The target was a NIPSNAP family containing protein from Bacteroidota.

Target sequence: MKSTKRISTLATIFLLLISVQFFGQEEKEATTETEFKPAYIVIVKMHFNSDHVIDFSEWKKTEEEYFDKVISKNDLIMHSGVYRHYLTPDSSEILFIKVFDSWFDFEAALDLNVELIEEAWPDEDERAAFFEKQSSFYNDEHSDEMYSTLPFYKSLETESEEPLLVYMRKNEAGEGGDGYQEYFDNVIAKNKYIKGFFSMKHFFGAHSRDAYEVGVYDNLADIEKAFEENQRLSNEHWADKEEREAFFKEFNKVFKGHGDYIYQTVPELAK

Starting minibinder: SEELKRALRERGERQVRTLKKLLSFLSIKEEAPDIKDIAREVEEAEREVEEAETEEEFEEAIVKLFGAMLRIDFYYR

Co-folded model of the target and the binder:
């Protein structure tokens, strides 16, 4: 009984530090009984160094070395990815994404990295030279955030060796609203042009009201088709105009506003 | 409870050990302001873990250490 109580108490302590309504729903502590169990996503936003021309083939070779020697061997990292600027206000942006089964696994994964890095570069001077080279591609500006996933997701059914587009809608949580589950079930989940979908809310970091809706697409044309399909599916489910208007009146309160960002995946740096 | 405090202390001590090892890997970049700030915060939080007497004091130290781990991840993504 002792060890189980410790784990539950620590999770409760973290949740008490962040109490915000997301997606029109108040946050609930996860349990072990049949409820949704969130994953935890670390997003590191970085910026390519603007002081000189970047050799992108050398950048990719360097990041592939780190991926192959460390990231791919760290089994506590469930998934990872690199998203490059495609259509964003800041063209220097690059995102590094890691997914963990728990925030404890994030801590444990960093500890495992110590071993993996020592194995990969046992010589201290070679190790330092590698990290100096890797960091030289970026400037000092970065943000580091952790998010927890929500039950509104649609798994990518097939792996792609080609780059995909990732449409990230960065929402600010509203003061109320309703209907997100119904919209997800009848629109997002049924939309065949959306190849993958994730939702997540702020867990730790600077911006406590941030919530992401992330869609995965083959190309820009499919994003446009997905928007059209969302409208068709909405009209089908809420066929009565007055019913549809009433639904969206409440649904539109779930988020106050948003930014839209399109990135491109780097398959060689993904697992 | 005393069991909970012991578990929190163990977690904080583990966080400190991991961060110190990761900081040591970055020692050639010791003049980077962000790394200096992380190192200072780790030293401060280490003392907070050692001196903590209440669950709240342990929790504050652990949250600080977690934030440092998230920031150092920038170098180890």
């Amino acid at each position: 009984m002792k060890s189980t109580k410790r784990i539950s108490t620590l999770a409760t302590i973290f949740l008490l530090l962040i109490s915000v309504q997301f997606f029109g729903q108040e946050e609930k502590e996860a349990t072990t009984e049949t409820e949704f169990k969130p994953a935890y996503i670390v997003i590191v936003k970085m910026h390519f160094n603007s002081d000189h021309v970047i050799d992108f083939s050398e950048w990719k070779k360097t990041e592939e070395e780190y991926f192959d020697k460390v990231i791919s061997k760290n089994d506590l990292i469930m998934h990872s990815g690199v998203y490059r600027h495609y259509l964003t206000p800041d063209s220097s942006e690059i995102l590094f994404i890691k997914v963990f089964d728990s925030w404890f696994d994030f801590e444990a994964a960093l500890d495992l990295n110590v071993e993996l890095i020592e194995e990969a570069w046992p010589d201290e001077d070679e190790r330092a030279a590698f990290f100096e080279k890797q960091s030289s591609f970026y400037n000092d500006e970065h943000s580091d955030e952790m998010y927890s996933t929500l039950p509104f997701y649609k798994s990518l059914e097939t792996e792609s060796e080609e780059p995909l587009l990732v449409y990230m809608r960065k929402n600010e949580a509203g003061e109320g609203g309703d209907g997100y589950q119904e919209y997800f079930d009848n629109v997002i989940a049924k939309n065949k042009y959306i190849k993958g979908f994730f939702s997540m809310k702020h867990f730790f970091g600077a911006h406590s009201r941030d919530a992401y809706e992330v869609g995965v697409y083959d190309n820009l044309a499919d994003i446009e088709k997905a928007f059209e399909e969302n409208q068709r599916l909405s009209n089908e489910h809420w066929a009565d105009k007055e019913e549809r208007e009433a639904f969206f009146k409440e649904f539109n309160k779930v988020f106050k506003g948003h930014g839209d960002y399109i990135y491109q995946t780097v398959p060689e740096l993904a697992k | 409870s005393e069991e909970l405090k012991r578990a929190l202390r163990e977690r904080g001590e583990r966080q400190v050990r991991t961060l110190k090892k990761l900081l040591s890997f970055l020692s050639i970049k010791e003049e980077a302001p962000d790394i200096k700030d992380i190192a200072r915060e780790v030293e401060e939080a280490e003392r907070e873990v050692e001196e903590a007497e209440t669950e709240e004091e342990f929790e504050e130290a652990i949250v600080k250490l977690f934030g440092a781990m998230l920031r150092i991840d920038f170098y180890y993504r």

Structures and outcomes alike were computed rather than measured, with each effect read from a comparison of predicted interfaces.

The first variant carried M69L, in binder helix 3, and ranked worse than the starting design, which remained the incumbent. Leucine met the same target residues as methionine: F106, E107 and L110. Elsewhere, binder D73 gained target L110, while binder F25 and Y76 lost target R127 and F131, respectively. The branched side chain may have fitted less well than flexible methionine, but the local contacts did not explain the result.

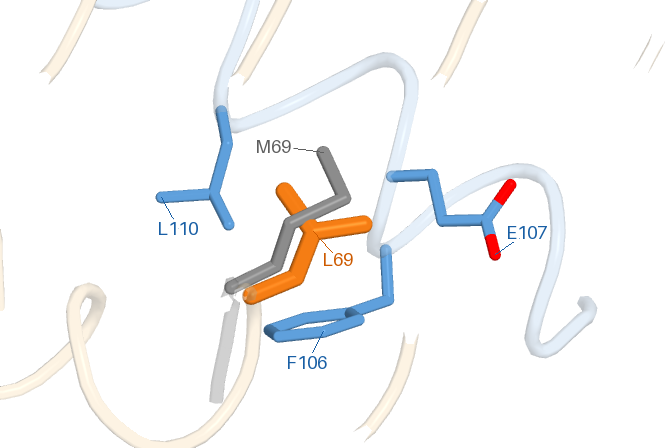
M69L, with the old side chain in gray, the new in orange, and target F106, E107 and L110 in blue. Only one of the repeated predictions is pictured each time, with dashes for its possible hydrogen bonds; the discussion ignores those that don't recur across predictions.

R14Q and F25Q in helix 1, combined with F66V in helix 3, scored far below the incumbent. Binder R14 had only grazed target F104, but F25 had covered target V114, I117, E118 and R127, and F66 had sat among target F14, W103, F106, E107, M146 and F204. The variant could not be placed reliably. Removing two aromatic rings plausibly cost too much hydrophobic packing, though no single change could be blamed.

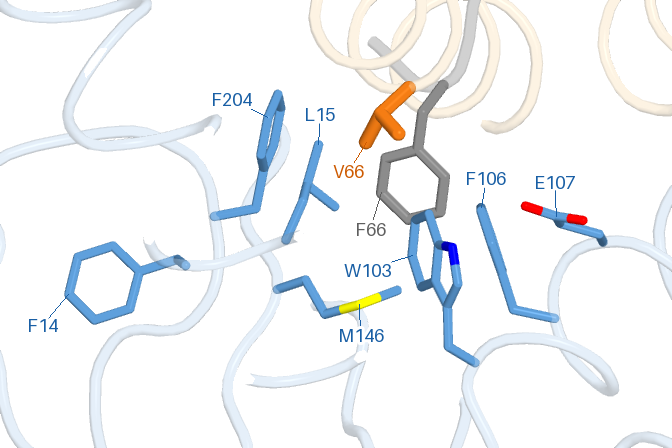
F66V among target F14, W103, F106, E107, M146 and F204.

F25E alone was computed to be strongly unfavorable. The modelled complex was too uncertain to show what replaced the ring's contacts. A carboxylate would probably be poorly suited to a patch made partly of the target's nonpolar V114 and I117 and acidic E118.

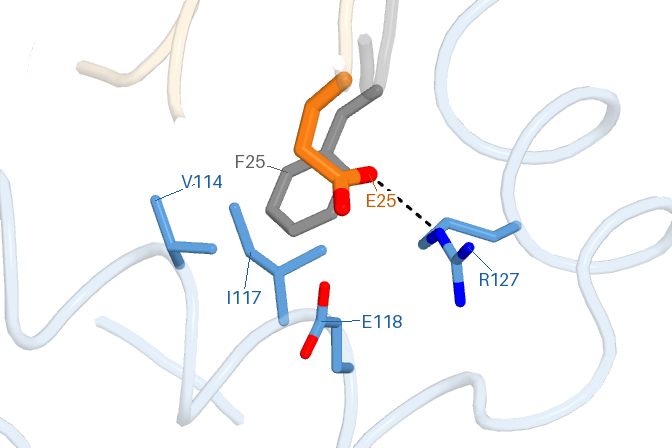
F25E with target V114, I117, E118 and R127.

R77H, at the binder's C terminus, ranked better and became the incumbent. Arginine had lain against target M46, F96, Q134 and Y138, forming a salt bridge to E63 and a hydrogen bond to Y138. Histidine kept the packing and hydrogen-bonded to target E63 and Q134 instead. A compact polar ring seemed to suit this partly hydrophobic site better than a long charged chain.

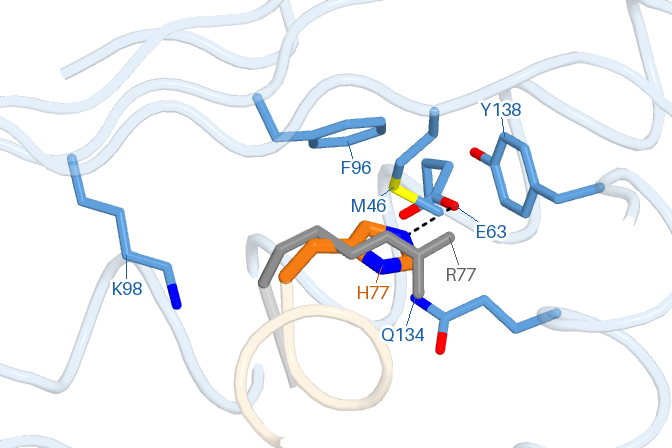
R77H surrounded by target M46, E63, F96, K98, Q134 and Y138.

F25E, repeated with H77 in place, was disfavored by the calculation. In place of the ring's broad packing, glutamate touched target R127 and formed a salt bridge with it, but lay close to the like charge of target E118. Binder Y76 also lost target F131. Repulsion and the cost of a charge beside nonpolar surface apparently outweighed the gains, which included a salt bridge from binder K21 to target D111.

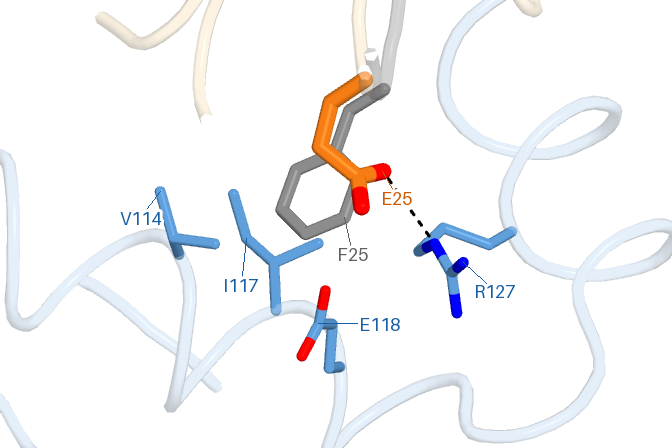
F25E beside target V114, I117, E118 and R127.

R11K, I28Y and F74M together ranked about level with the incumbent and were not kept. In helix 1, lysine preserved the salt bridge to target E107 but traded target W103 for I18. In the following loop, tyrosine reached target F131, E132 and S135, where isoleucine had met A128 and E132. In helix 3, methionine retained the phenylalanine's contacts with target V44, M46 and H142, suggesting that the ring was dispensable.

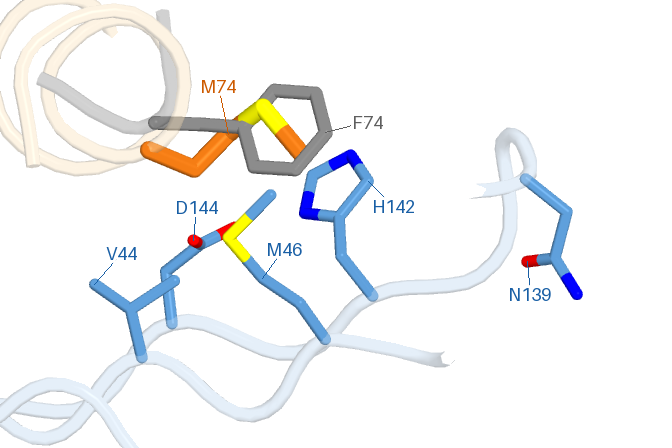
F74M near target V44, M46 and H142.

A variant with A7I, R11M and D34L was computed to be roughly neutral, so the incumbent stood. In helix 1, isoleucine reached target F22 and F23, where alanine had made no lasting contact, and methionine lay against target I18 and W103 without the salt bridge to E107. In helix 2, leucine replaced a hydrogen bond to target H142 with packing. Binder F66 and L70 lost some contacts, so gains and losses may have cancelled.

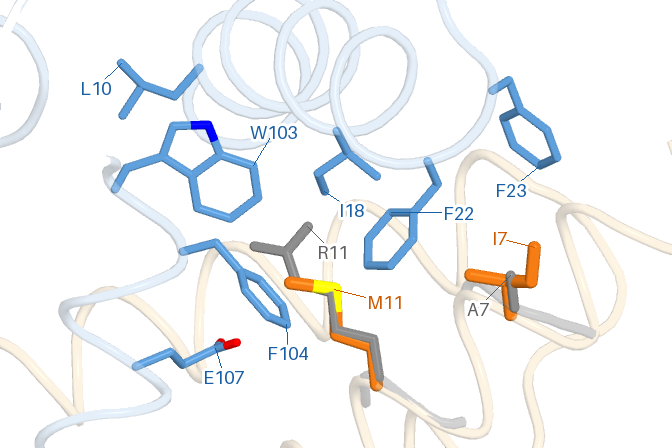
R11M and A7I with target I18, F22, F23, W103 and E107.

F25V scored about the same as the incumbent and was set aside. Valine only brushed target V114 and E118, giving up most of the ring's packing, while binder K21 gained a salt bridge to target D111. This tolerance suggested that the penalty for glutamate had come more from its charge than from loss of the ring.

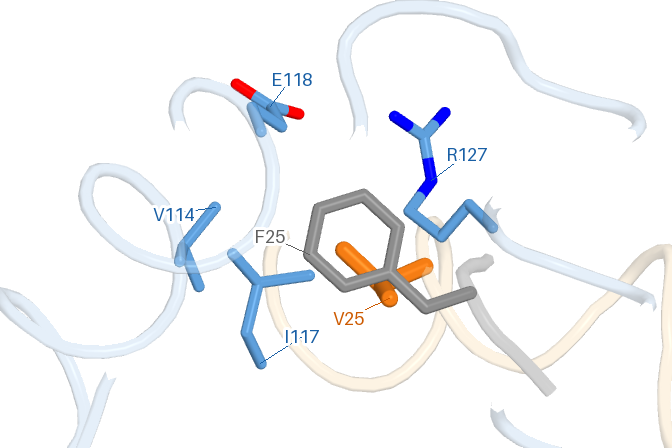
F25V facing target V114, I117, E118 and R127.

The calculation disfavored L22V, in helix 1. Leucine had rested on target L110 and V114, whereas valine, a carbon shorter, scarcely reached either. The salt bridge from binder K21 to target D111 appeared here too, but this hydrophobic stretch of target helix seemed to need leucine's length.

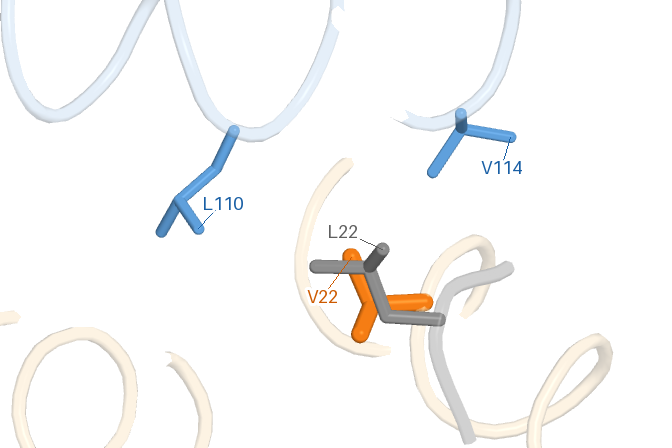
L22V opposite target L110 and V114.

R71H, in helix 3, left the ranking essentially unchanged and was not carried forward. Both side chains only skimmed target H142 and D144, consistent with a peripheral position that contributed little.

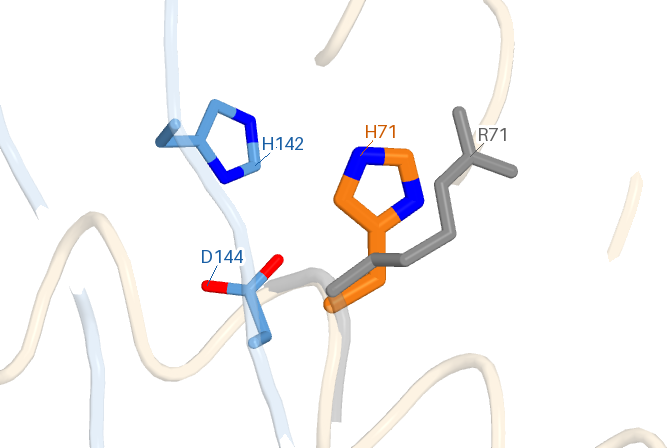
R71H near target H142 and D144.

F74A scored above the incumbent and replaced it. Phenylalanine had contacted target V44, M46 and H142, of which alanine kept only H142, while the neighboring binder D73 gained target L110. The contacts alone did not account for the improvement. One possibility, compatible with the neutral variant containing methionine here, was that a small side chain let helix 3 settle more comfortably against the target's strands.

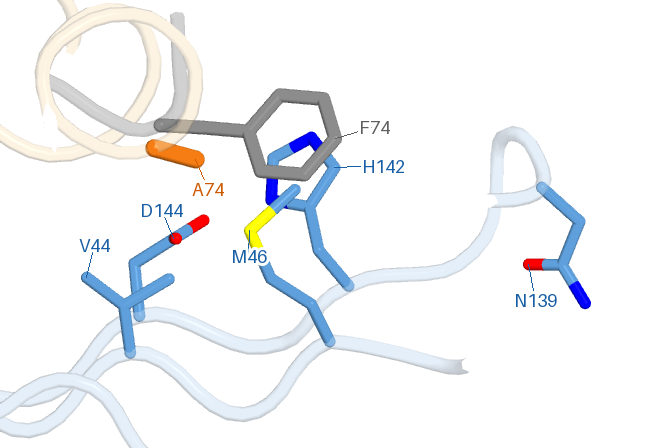
F74A with target V44, M46 and H142.

K29L, D73T and Y76F were computed to be favorable as a set, and all entered the incumbent. Binder loop position 29 exchanged a salt bridge to target D140 for packing against E132. In helix 3, threonine gave up aspartate's salt bridge to target K98 but stayed against F106 and L110. Near the C terminus, phenylalanine kept tyrosine's packing with target I117 and F131 and its backbone hydrogen bond to target Y66, while the backbone bond to target K98 passed to binder H77. Binder F25 and A74 also gained target F131 and M46, respectively. Lower polarity may have suited this largely hydrophobic surface, but no change was tested alone.

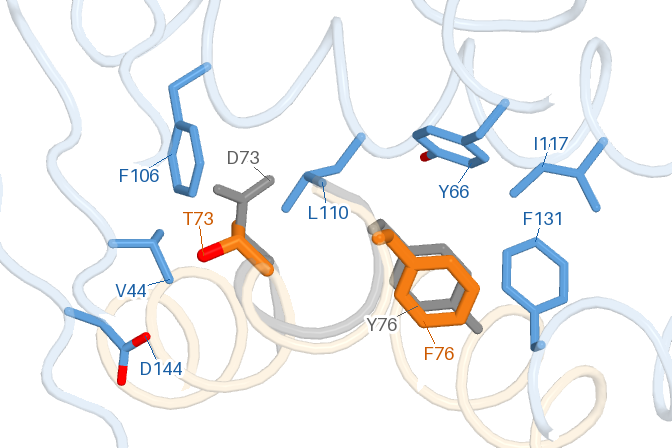
Y76F and D73T among target Y66, F106, L110, I117 and F131.

R11W ranked worse than this new incumbent. Arginine had lain along target W103 and F104 while pairing with E107. Tryptophan merely touched target E107, and binder F25, F66 and T73 each lost some packing. The earlier variants with lysine or methionine here had kept either the salt bridge or the contact with target W103, so losing both, or accommodating a bulky ring, was a plausible cause.

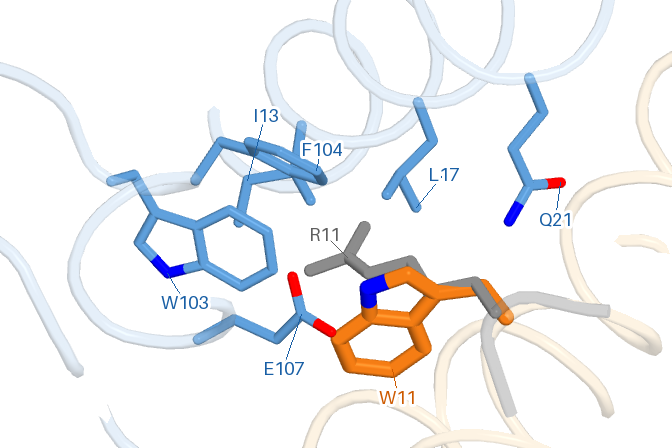
R11W beside target W103, F104 and E107.

L4W, near the start of helix 1, was neither favored nor disfavored, and leucine stayed. Neither side chain held a persistent contact with the target, so the larger ring apparently had little to engage. Binder T73 shifted from target F106 and L110 to V44 without evident consequence.

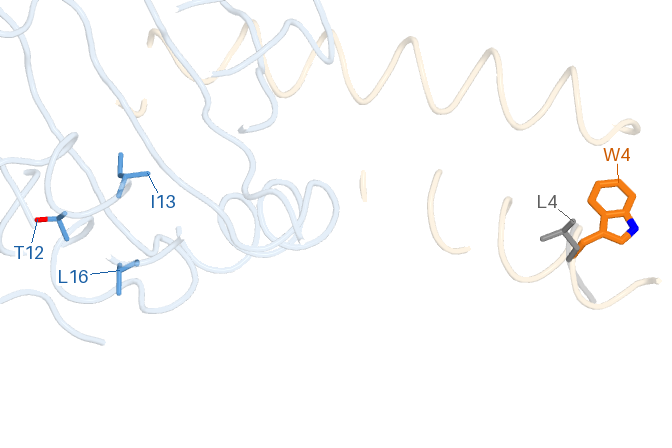
L4W with target T12, I13 and L16.

With V63L, in helix 3, the design scored on a par with the incumbent, which was retained. Valine had sat against target F204, while leucine made only glancing contact, suggesting that extra length offered nothing here.

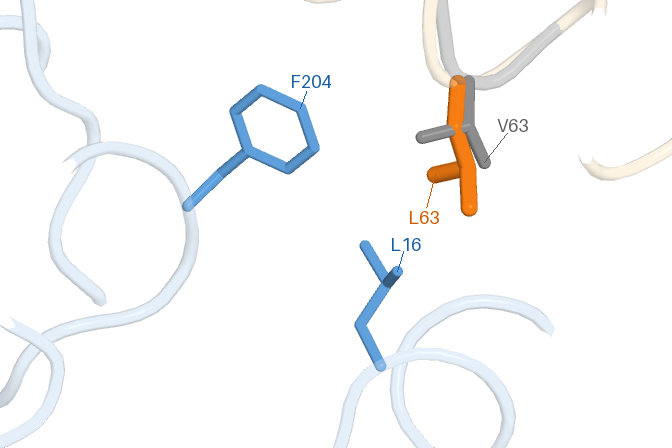
V63L near target L16 and F204.

L4R made no appreciable difference to the ranking and was not adopted. Arginine just grazed target F23, where leucine had lacked a stable partner. As with tryptophan, the position appeared to lie outside the working interface.

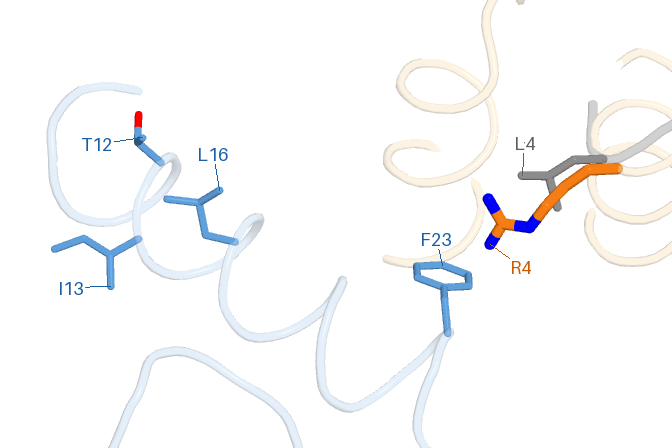
L4R with target T12, I13, L16 and F23.

The best design overall carried K29L, D73T, F74A, Y76F and R77H. It ranked far better than the start, and its interface was predicted with confidence.

Final sequence: SEELKRALRERGERQVRTLKKLLSFLSILEEAPDIKDIAREVEEAEREVEEAETEEEFEEAIVKLFGAMLRITAYFH

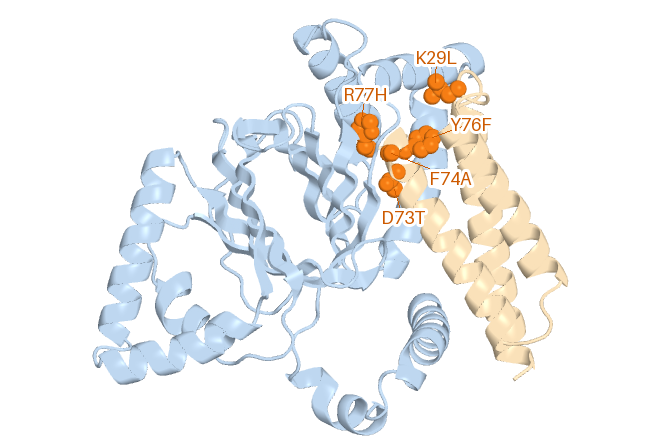
The final complex, with the target in pale blue, the binder in pale orange and the side chains that differ from the start as orange spheres.

The predictions favored a binder that laid hydrophobic faces of helices 1 and 3 against the target, edged with polar contacts. Binder F66, M69 and L70 covered the surface around target W103, F106, L110 and F204. Methionine was preferred to leucine at 69, while the case for an aromatic at 66 rested on its contacts and one combined variant. In helix 1, position 22 called for leucine's reach toward target L110 and V114, and position 25 accepted either phenylalanine or valine. Position 11 suited a long, flexible side chain, with arginine supplying both packing and a salt bridge to target E107.

The gains in predicted binding came from histidine at binder position 77, hydrogen-bonded to target E63 and Q134, from a small residue at 74, and from the less polar L29, T73 and F76 as a group. Binder positions 4, 63 and 71 were indifferent to the changes tried. The calculations argued against an acid at 25 beside target E118, a shorter side chain at 22, tryptophan at 11, and the combined change that removed the rings at both 25 and 66.